User: A proline sits in a strand beside a tyrosine, at the heart of a site on the bacterial Ig-like domain-containing protein from the Chryseobacterium group. I have this target and a 65-residue minibinder.

Target: MRSLLLLLLTISYGCNKKLNPTNPSVNKYTMNENVLNRSEKTEVVLKISPKIFNYSDSKKEGTYKLINNTENQILYSSDFIIEKFNDEKWLKQALDPKLVFGEINYSLEKKTSKSYPLFLITFMKNKQLEKGLYRIGKKVWISENPKDVRYVYDEFLIE

Starting binder: MEDKKKEAEELIQELEELAQSDDLFSDEALDQLMELISAYKDDPDEQIDLLRRFIRFFRRKKEEQ

Folding the sequences together gives this model.
């Protein structure tokens, strides 16, 4: 078992020496589902839709969703970053310089989510994006613990 | 142009009414879009184009619901 939750379940169950210890048909998804469920209870998640944009689409309009699975209110600004994966690195893409992102003035309550429109081409300095692997990113703060800063990303493809 | 400014103001009001009548997106989404629109204050033609695109986008998303 490859995660803290999976390890805890194995130890709690006392089953590290089951009747069939060698390559059992243990469903990895069952163990991973438990780990995923616990991790999601404490995470801030960013999700973009669609995950694939058509290169020839001149508009590339979509939606991103910020999900607060934590027990705390989070704070954030309207800013975001777009990065392209190139040569094993994430390279920041230049946004339209007319975009001036203000102070942190948005909040998201615990266990809630909010969706935002995403106008990829409109937001870019050059009003175009090459084919490739990208991610959108946001920085968020936990309001009751401002040292708890989280950087959250979601990937998308332009092909 | 005073005509372009009046058109933009009317479109802003239309966008605000559309966003208020729809729970599809957060209240903060309108604020983000207004920040972007205000960034083009010196280019009324671009503002109008953006406003029309935003209104069309919200109407389309509402129809998909």
């Amino acid at each position: 078992m490859r995660s803290l939750l999976l390890l805890l379940l194995t130890i709690s169950y006392g089953c590290n020496k089951k009747l069939n210890p060698t390559n059992p048909s243990v469903n990895k998804y069952t163990m991973n589902e438990n780990v995923l469920n616990r991790s999601e209870k404490t995470e801030v998640v960013l999700k973009i839709s669609p995950k694939i944009f058509n290169y020839s689409d001149s508009k590339k309009e979509g939606t991103y969703k910020l999900i607060n699975n934590t027990e705390n209110q989070i704070l954030y600004s309207s800013d975001f970053i777009i990065e392209k994966f190139n040569d094993e690195k994430w390279l920041k893409q230049a946004l339209d310089p007319k975009l001036v992102f203000g102070e942190i003035n948005y909040s998201l309550e615990k266990k809630t989510s909010k969706s935002y429109p995403l106008f990829l081409i409109t937001f870019m300095k050059n009003k175009q994006l090459e084919k490739g692997l990208y991610r959108i990113g946001k920085k968020v703060w936990i309001s009751e613990n401002p040292k708890d800063v989280r950087y959250v990303y979601d990937e998308f493809l332009i092909e | 142009m005073e005509d372009k400014k009046k058109e933009a103001e009317e479109l802003i009001q239309e966008l605000e009414e559309l966003a208020q009548s729809d729970d599809l997106f957060s209240d903060e989404a309108l604020d983000q879009l207004m920040e972007l629109i205000s960034a083009y204050k010196d280019d009324p033609d671009e503002q109008i184009d953006l406003l029309r695109r935003f209104i069309r986008f919200f109407r389309r998303k509402k129809e998909e619901q």

How do they meet?

Reply: Every structure and outcome here is computed by prediction, and no binding is measured. That proline is the target's Pro117. The binder's Phe25, Leu33 and Phe57 gather around it, while its second helix stretches from target Lys114 and Tyr106 to the loop bearing Lys98. Each mutant is built on the running best and compared with it.

User: What does A39G, in the binder's second helix, do?

Reply: It comes out ahead in the prediction and becomes the running best. Ala39 rests against target Lys98, whereas glycine only grazes Lys98 and Val100. The binder shifts, its Glu35 hydrogen-bonding to target Tyr106 and the Gly102 backbone, and its Leu36 forming a backbone hydrogen bond with Val100. Losing the methyl group may let the helix settle against this loop.

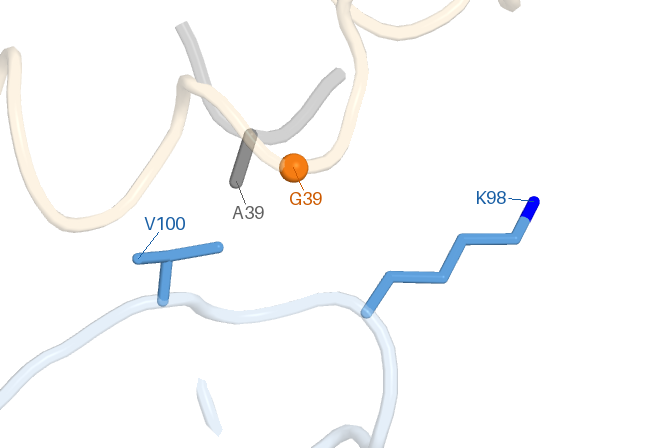
A39G near target Lys98 and Val100, with the old side chain gray, the new one orange and target residues blue. Here and below, any dashes link polar atoms that lie close in one sampled model; some don't hold up in repeat predictions, and the text doesn't count them.

User: And R53Q, in the third helix?

Reply: This is a predicted gain, and it is kept. Arg53 hydrogen-bonds to target Thr122. Glutamine preserves that bond, adds one to Glu61 and lies against Phe119. Its shorter, neutral side chain seems to fit here, though the pose also moves.

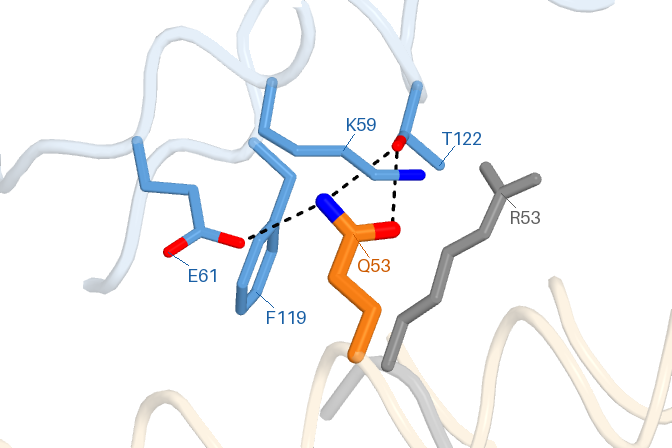
R53Q with target Glu61, Phe119 and Thr122.

User: What about Q32M, in the second helix?

Reply: The mutant comes out ahead in the prediction and is carried forward. Gln32 touches target Leu99 and hydrogen-bonds to the Ser78 backbone. Methionine instead nestles among Ser78, Tyr106 and Tyr116, where a flexible, nonpolar chain plausibly suits the rings. As the pose shifts, binder Glu35 gains hydrogen bonds to Ser78 and Tyr106.

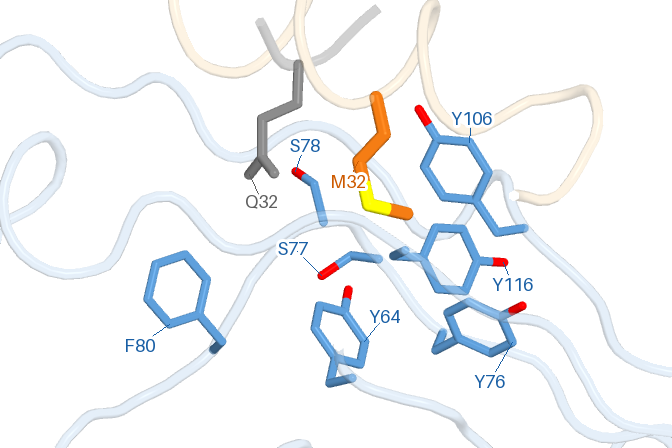
Q32M with target Ser78, Tyr106 and Tyr116.

User: How does F54Y, in the third helix, fare?

Reply: It is a large predicted loss, so Phe54 stays. Phenylalanine contacts target Phe119, and tyrosine touches Pro117 too, but binder Leu33 loses its contact with Phe119. The added hydroxyl finds no hydrogen-bond partner on the target and may be costly in such nonpolar surroundings.

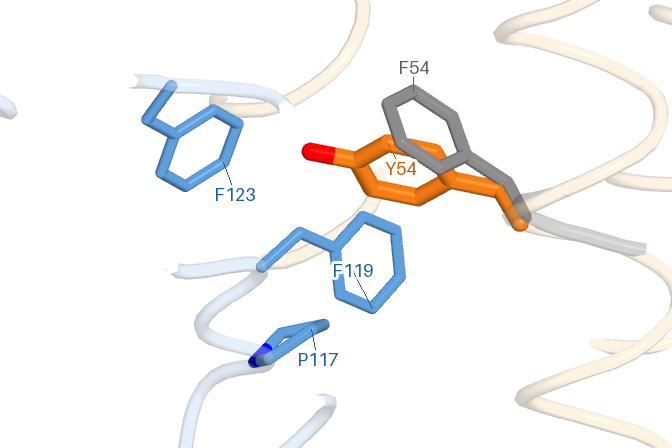
F54Y with target Pro117, Phe119 and Phe123.

User: Suppose D22V, in the loop before the second helix, comes with E28D, in that helix.

Reply: The pair gives a predicted gain and joins the running best. Neither residue at position 22 steadily touches the target. Asp28 does what Glu28 does, lying against target Tyr106, forming a salt bridge with Lys114 and hydrogen-bonding to Tyr116. The contacts do not explain the gain, and neither edit can be singled out.

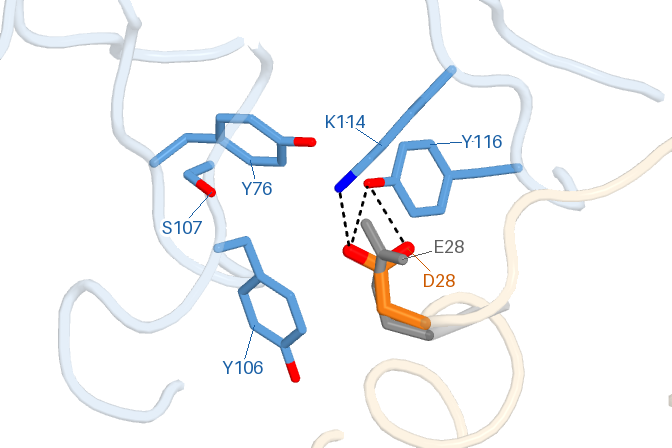
E28D with target Tyr106, Lys114 and Tyr116.

User: What happens with S26D, in the same loop?

Reply: The prediction is essentially level, so the running best stands. Ser26 has a backbone hydrogen bond with target Ser115, which aspartate trades for a salt bridge with Lys114. Binder Asp28 also loses its bond to Tyr116, so the changes may cancel.

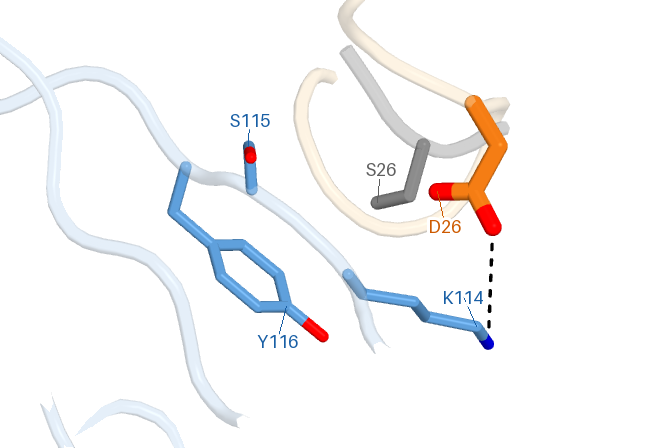
S26D with target Lys114, Ser115 and Tyr116.

User: And S26D together with L33S and M34L, both in the second helix?

Reply: Together they come out ahead in the prediction, and all are carried forward. Asp26 again pairs with target Lys114. Leu33 lies against Pro117 and Phe119, while serine merely brushes Pro117, and position 34 makes no lasting contact either way. Binder Leu36 regains target Leu99. Since S26D alone is neutral, the gain probably needs one or both of the other edits, though the contacts leave the reason unclear.

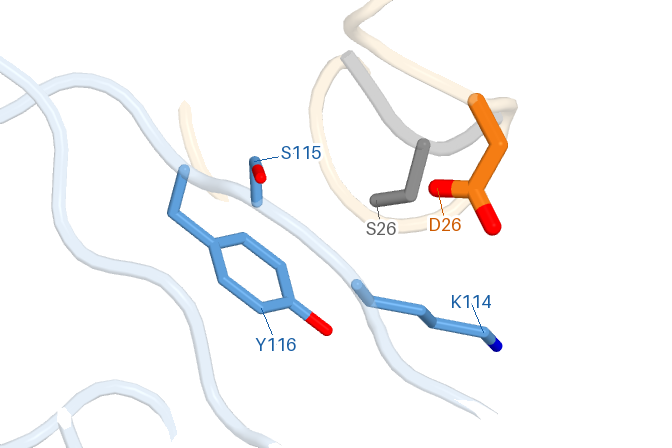
S26D in the combined mutant, with target Lys114, Ser115 and Tyr116.

User: What does F25I do in the loop?

Reply: It falls far behind in the prediction and is dropped. Phe25 spreads over target Thr63, Ser115, Tyr116 and Pro117, while isoleucine holds no steady contact. Being hydrophobic is apparently not enough, and the ring's reach and flat face seem to matter.

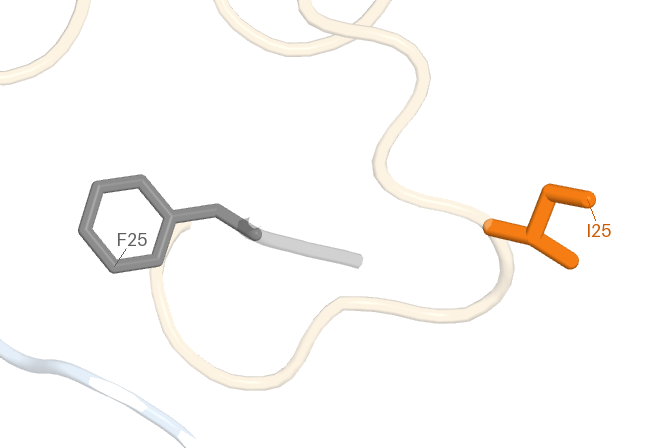
F25I, with no target residue close enough to be drawn.

User: How about A29I, early in the second helix?

Reply: A large predicted loss follows, and Ala29 stays. Both residues touch target Tyr116, but with isoleucine, binder Phe25 loses Thr63 and Ser115, and binder Leu24 loses Ser115. The branched side chain probably wedges the loop away from the strand.

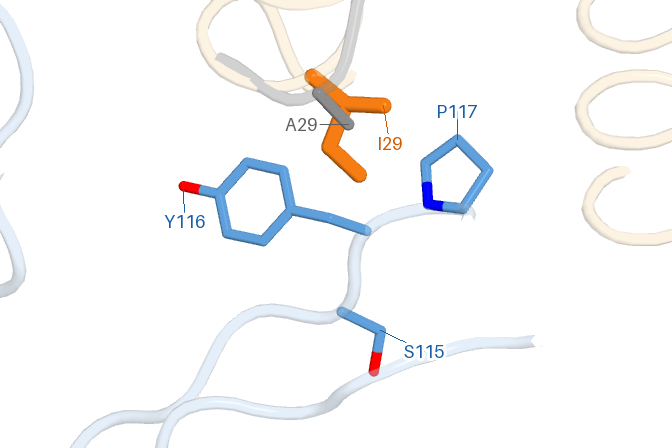
A29I with target Ser115, Tyr116 and Pro117.

User: What of L50V with R56K, both in the third helix?

Reply: There is no real predicted change, and neither is kept. Leu50 touches target Phe119, whereas valine meets Thr122. Arg56 sits near the like-charged target Lys59, and lysine has no steady contact. Any relief from repulsion may be offset by the altered packing.

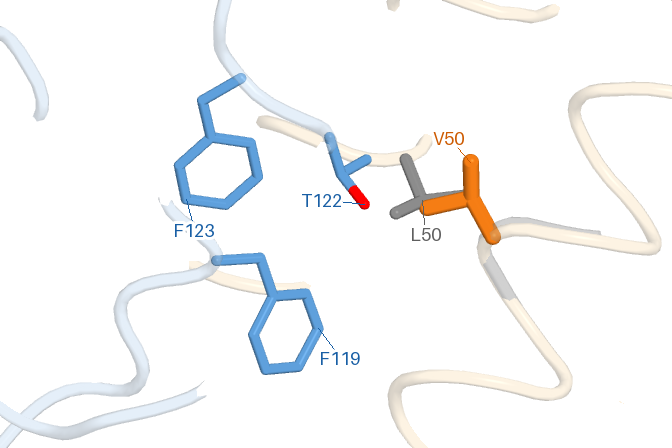
L50V with target Phe119, Thr122 and Phe123.

User: And D26E, D28V and Q53N together?

Reply: This mutant comes out far behind in the prediction and is set aside. Both aspartates form salt bridges with target Lys114, but Glu26 hardly reaches it and Val28 keeps only Tyr106. Asn53 still touches Phe119 but lacks glutamine's hydrogen bonds to Glu61 and Thr122. Binder Phe25 also slips off Tyr116 and Pro117. The lost polar pairings are a likely cause, though the blame cannot be divided.

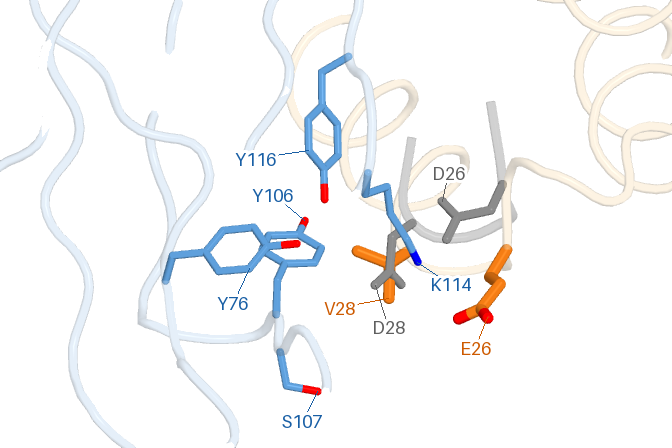
D26E and D28V with target Tyr106, Lys114 and Tyr116.

User: What about Y40E, D43F and E46D, around the turn between the second and third helices?

Reply: The predicted loss is large, so none is kept. Tyr40 hydrogen-bonds to target Asp96 and lies along Lys98 and Leu99, whereas glutamate just puts a negative charge near Asp96. Asp43 skims Lys98, and phenylalanine finds no stable contact. Asp46 retains Glu46's salt bridge with Lys98 but loses the one with Lys127. Repulsion and lost contact may both contribute.

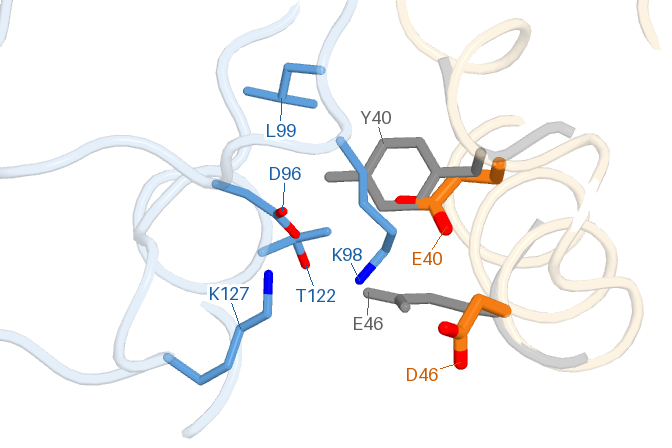
Y40E and E46D with target Asp96, Lys98, Leu99 and Lys127.

User: How does S33W do alongside F54Y?

Reply: They land far behind in the prediction and are dropped. Ser33 brushes target Pro117, and tryptophan, despite its size, only skims Phe119. Tyr54 touches Pro117 and Phe119 as Phe54 does, while binder Ala29 loses Tyr116. F54Y alone is already costly in an earlier design, so it may account for much of this.

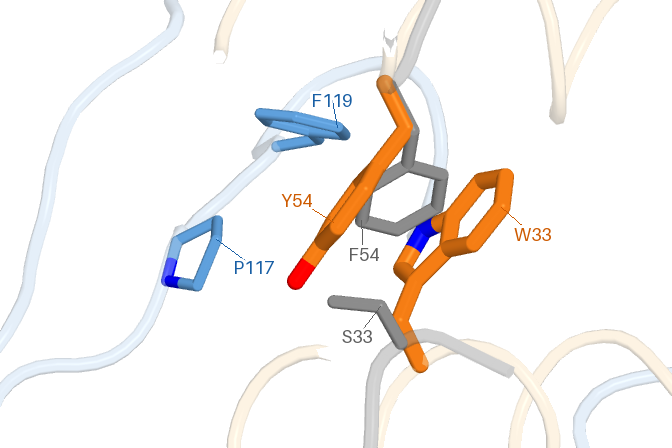
S33W and F54Y with target Pro117 and Phe119.

User: What does D26K do?

Reply: It brings a predicted loss, so Asp26 remains. The salt bridge with target Lys114 disappears, and lysine makes no steady contact. Serine does about as well as aspartate without that bridge, so the likelier problem is a positive charge near Lys114.

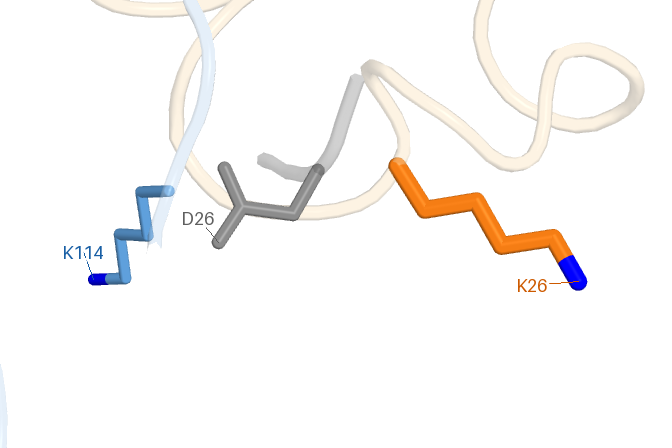
D26K with target Lys114.

User: And L24K, in the loop, with M32E and E35Q?

Reply: The combination comes out far behind in the prediction and is not kept. Lys24 holds leucine's contact with target Ser115 and adds a hydrogen bond to Thr63. Glu32 pairs with Lys114 and hydrogen-bonds to Tyr116, but gives up methionine's Ser78 contact and backbone bond to Tyr106. Gln35 keeps glutamate's bond to Tyr106 but loses Ser78 and Gly102. The new polar contacts apparently cannot repay these losses, though no edit is isolated.

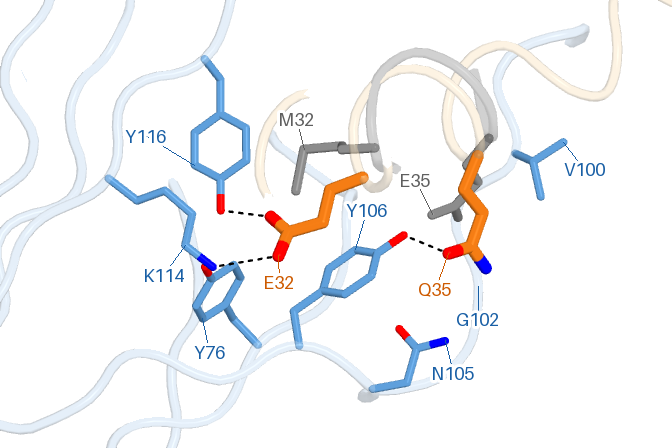
M32E and E35Q with target Gly102, Tyr106, Lys114 and Tyr116.

User: What about D28W with A29T?

Reply: That is a predicted loss, and the running best stands. Trp28 lies against target Tyr106 and Lys114 but cannot make aspartate's salt bridge. Thr29 keeps alanine's Tyr116 contact, reaches Pro117 and hydrogen-bonds to the Ser115 backbone. The missing charge or the extra bulk could be responsible.

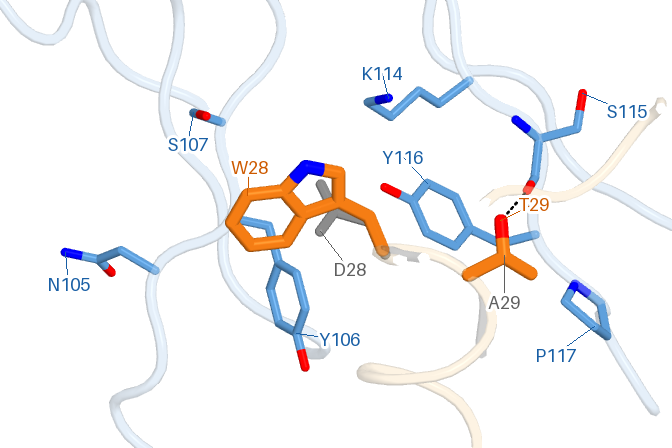
D28W and A29T with target Tyr106, Lys114, Ser115 and Tyr116.

User: And D31Y, in the second helix?

Reply: The prediction is about even, so Asp31 stays. Both residues only graze target Tyr106, suggesting that this position lies at the rim of the interface.

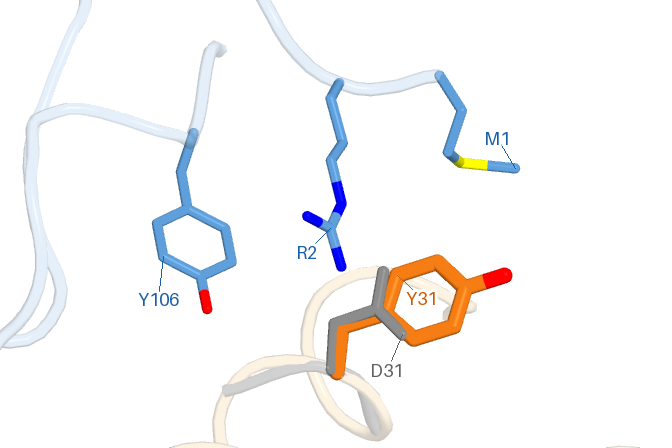
D31Y with target Tyr106.

User: Which design is best overall?

Reply: It is the one carrying D22V, S26D, E28D, Q32M, L33S, M34L, A39G and R53Q. It comes out far ahead of the start in the prediction, with a confidently modelled interface.

Final binder: MEDKKKEAEELIQELEELAQSVDLFDDDALDMSLELISGYKDDPDEQIDLLRQFIRFFRRKKEEQ

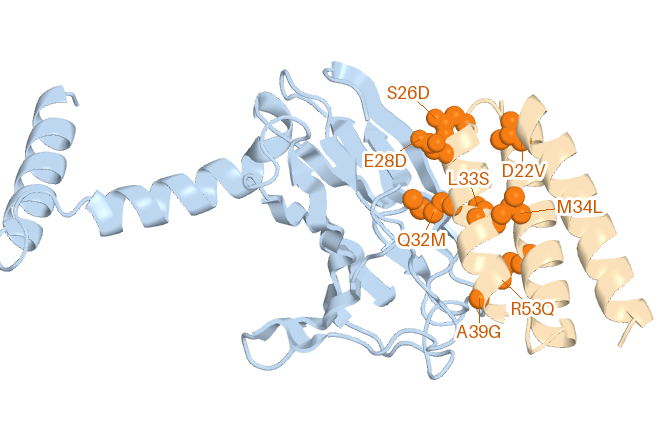
The final complex, with the target pale blue, the binder pale orange and side chains that differ from the start as orange spheres.

User: What does this target want from a binder?

Reply: The predictions favor a nonpolar center, with binder Phe25, Phe54 and Phe57 covering the target's surface around Pro117 and Phe119, and Met32 against Tyr106 and Tyr116. They favor small residues where the helix comes close, namely alanine at 29 and glycine at 39.

Around that center, they favor Gln53 reaching target Glu61 and Thr122. Mutants with combined edits also suggest, less firmly, keeping acidic residues near Lys114, Glu35 near Ser78 and Tyr106, Tyr40 against Asp96, and Glu46 near Lys98 and Lys127.

The changes to avoid, by these predictions, are isoleucine at 25 or 29, a hydroxyl on the ring at 54, a positive charge at 26 and probably a negative charge at 40.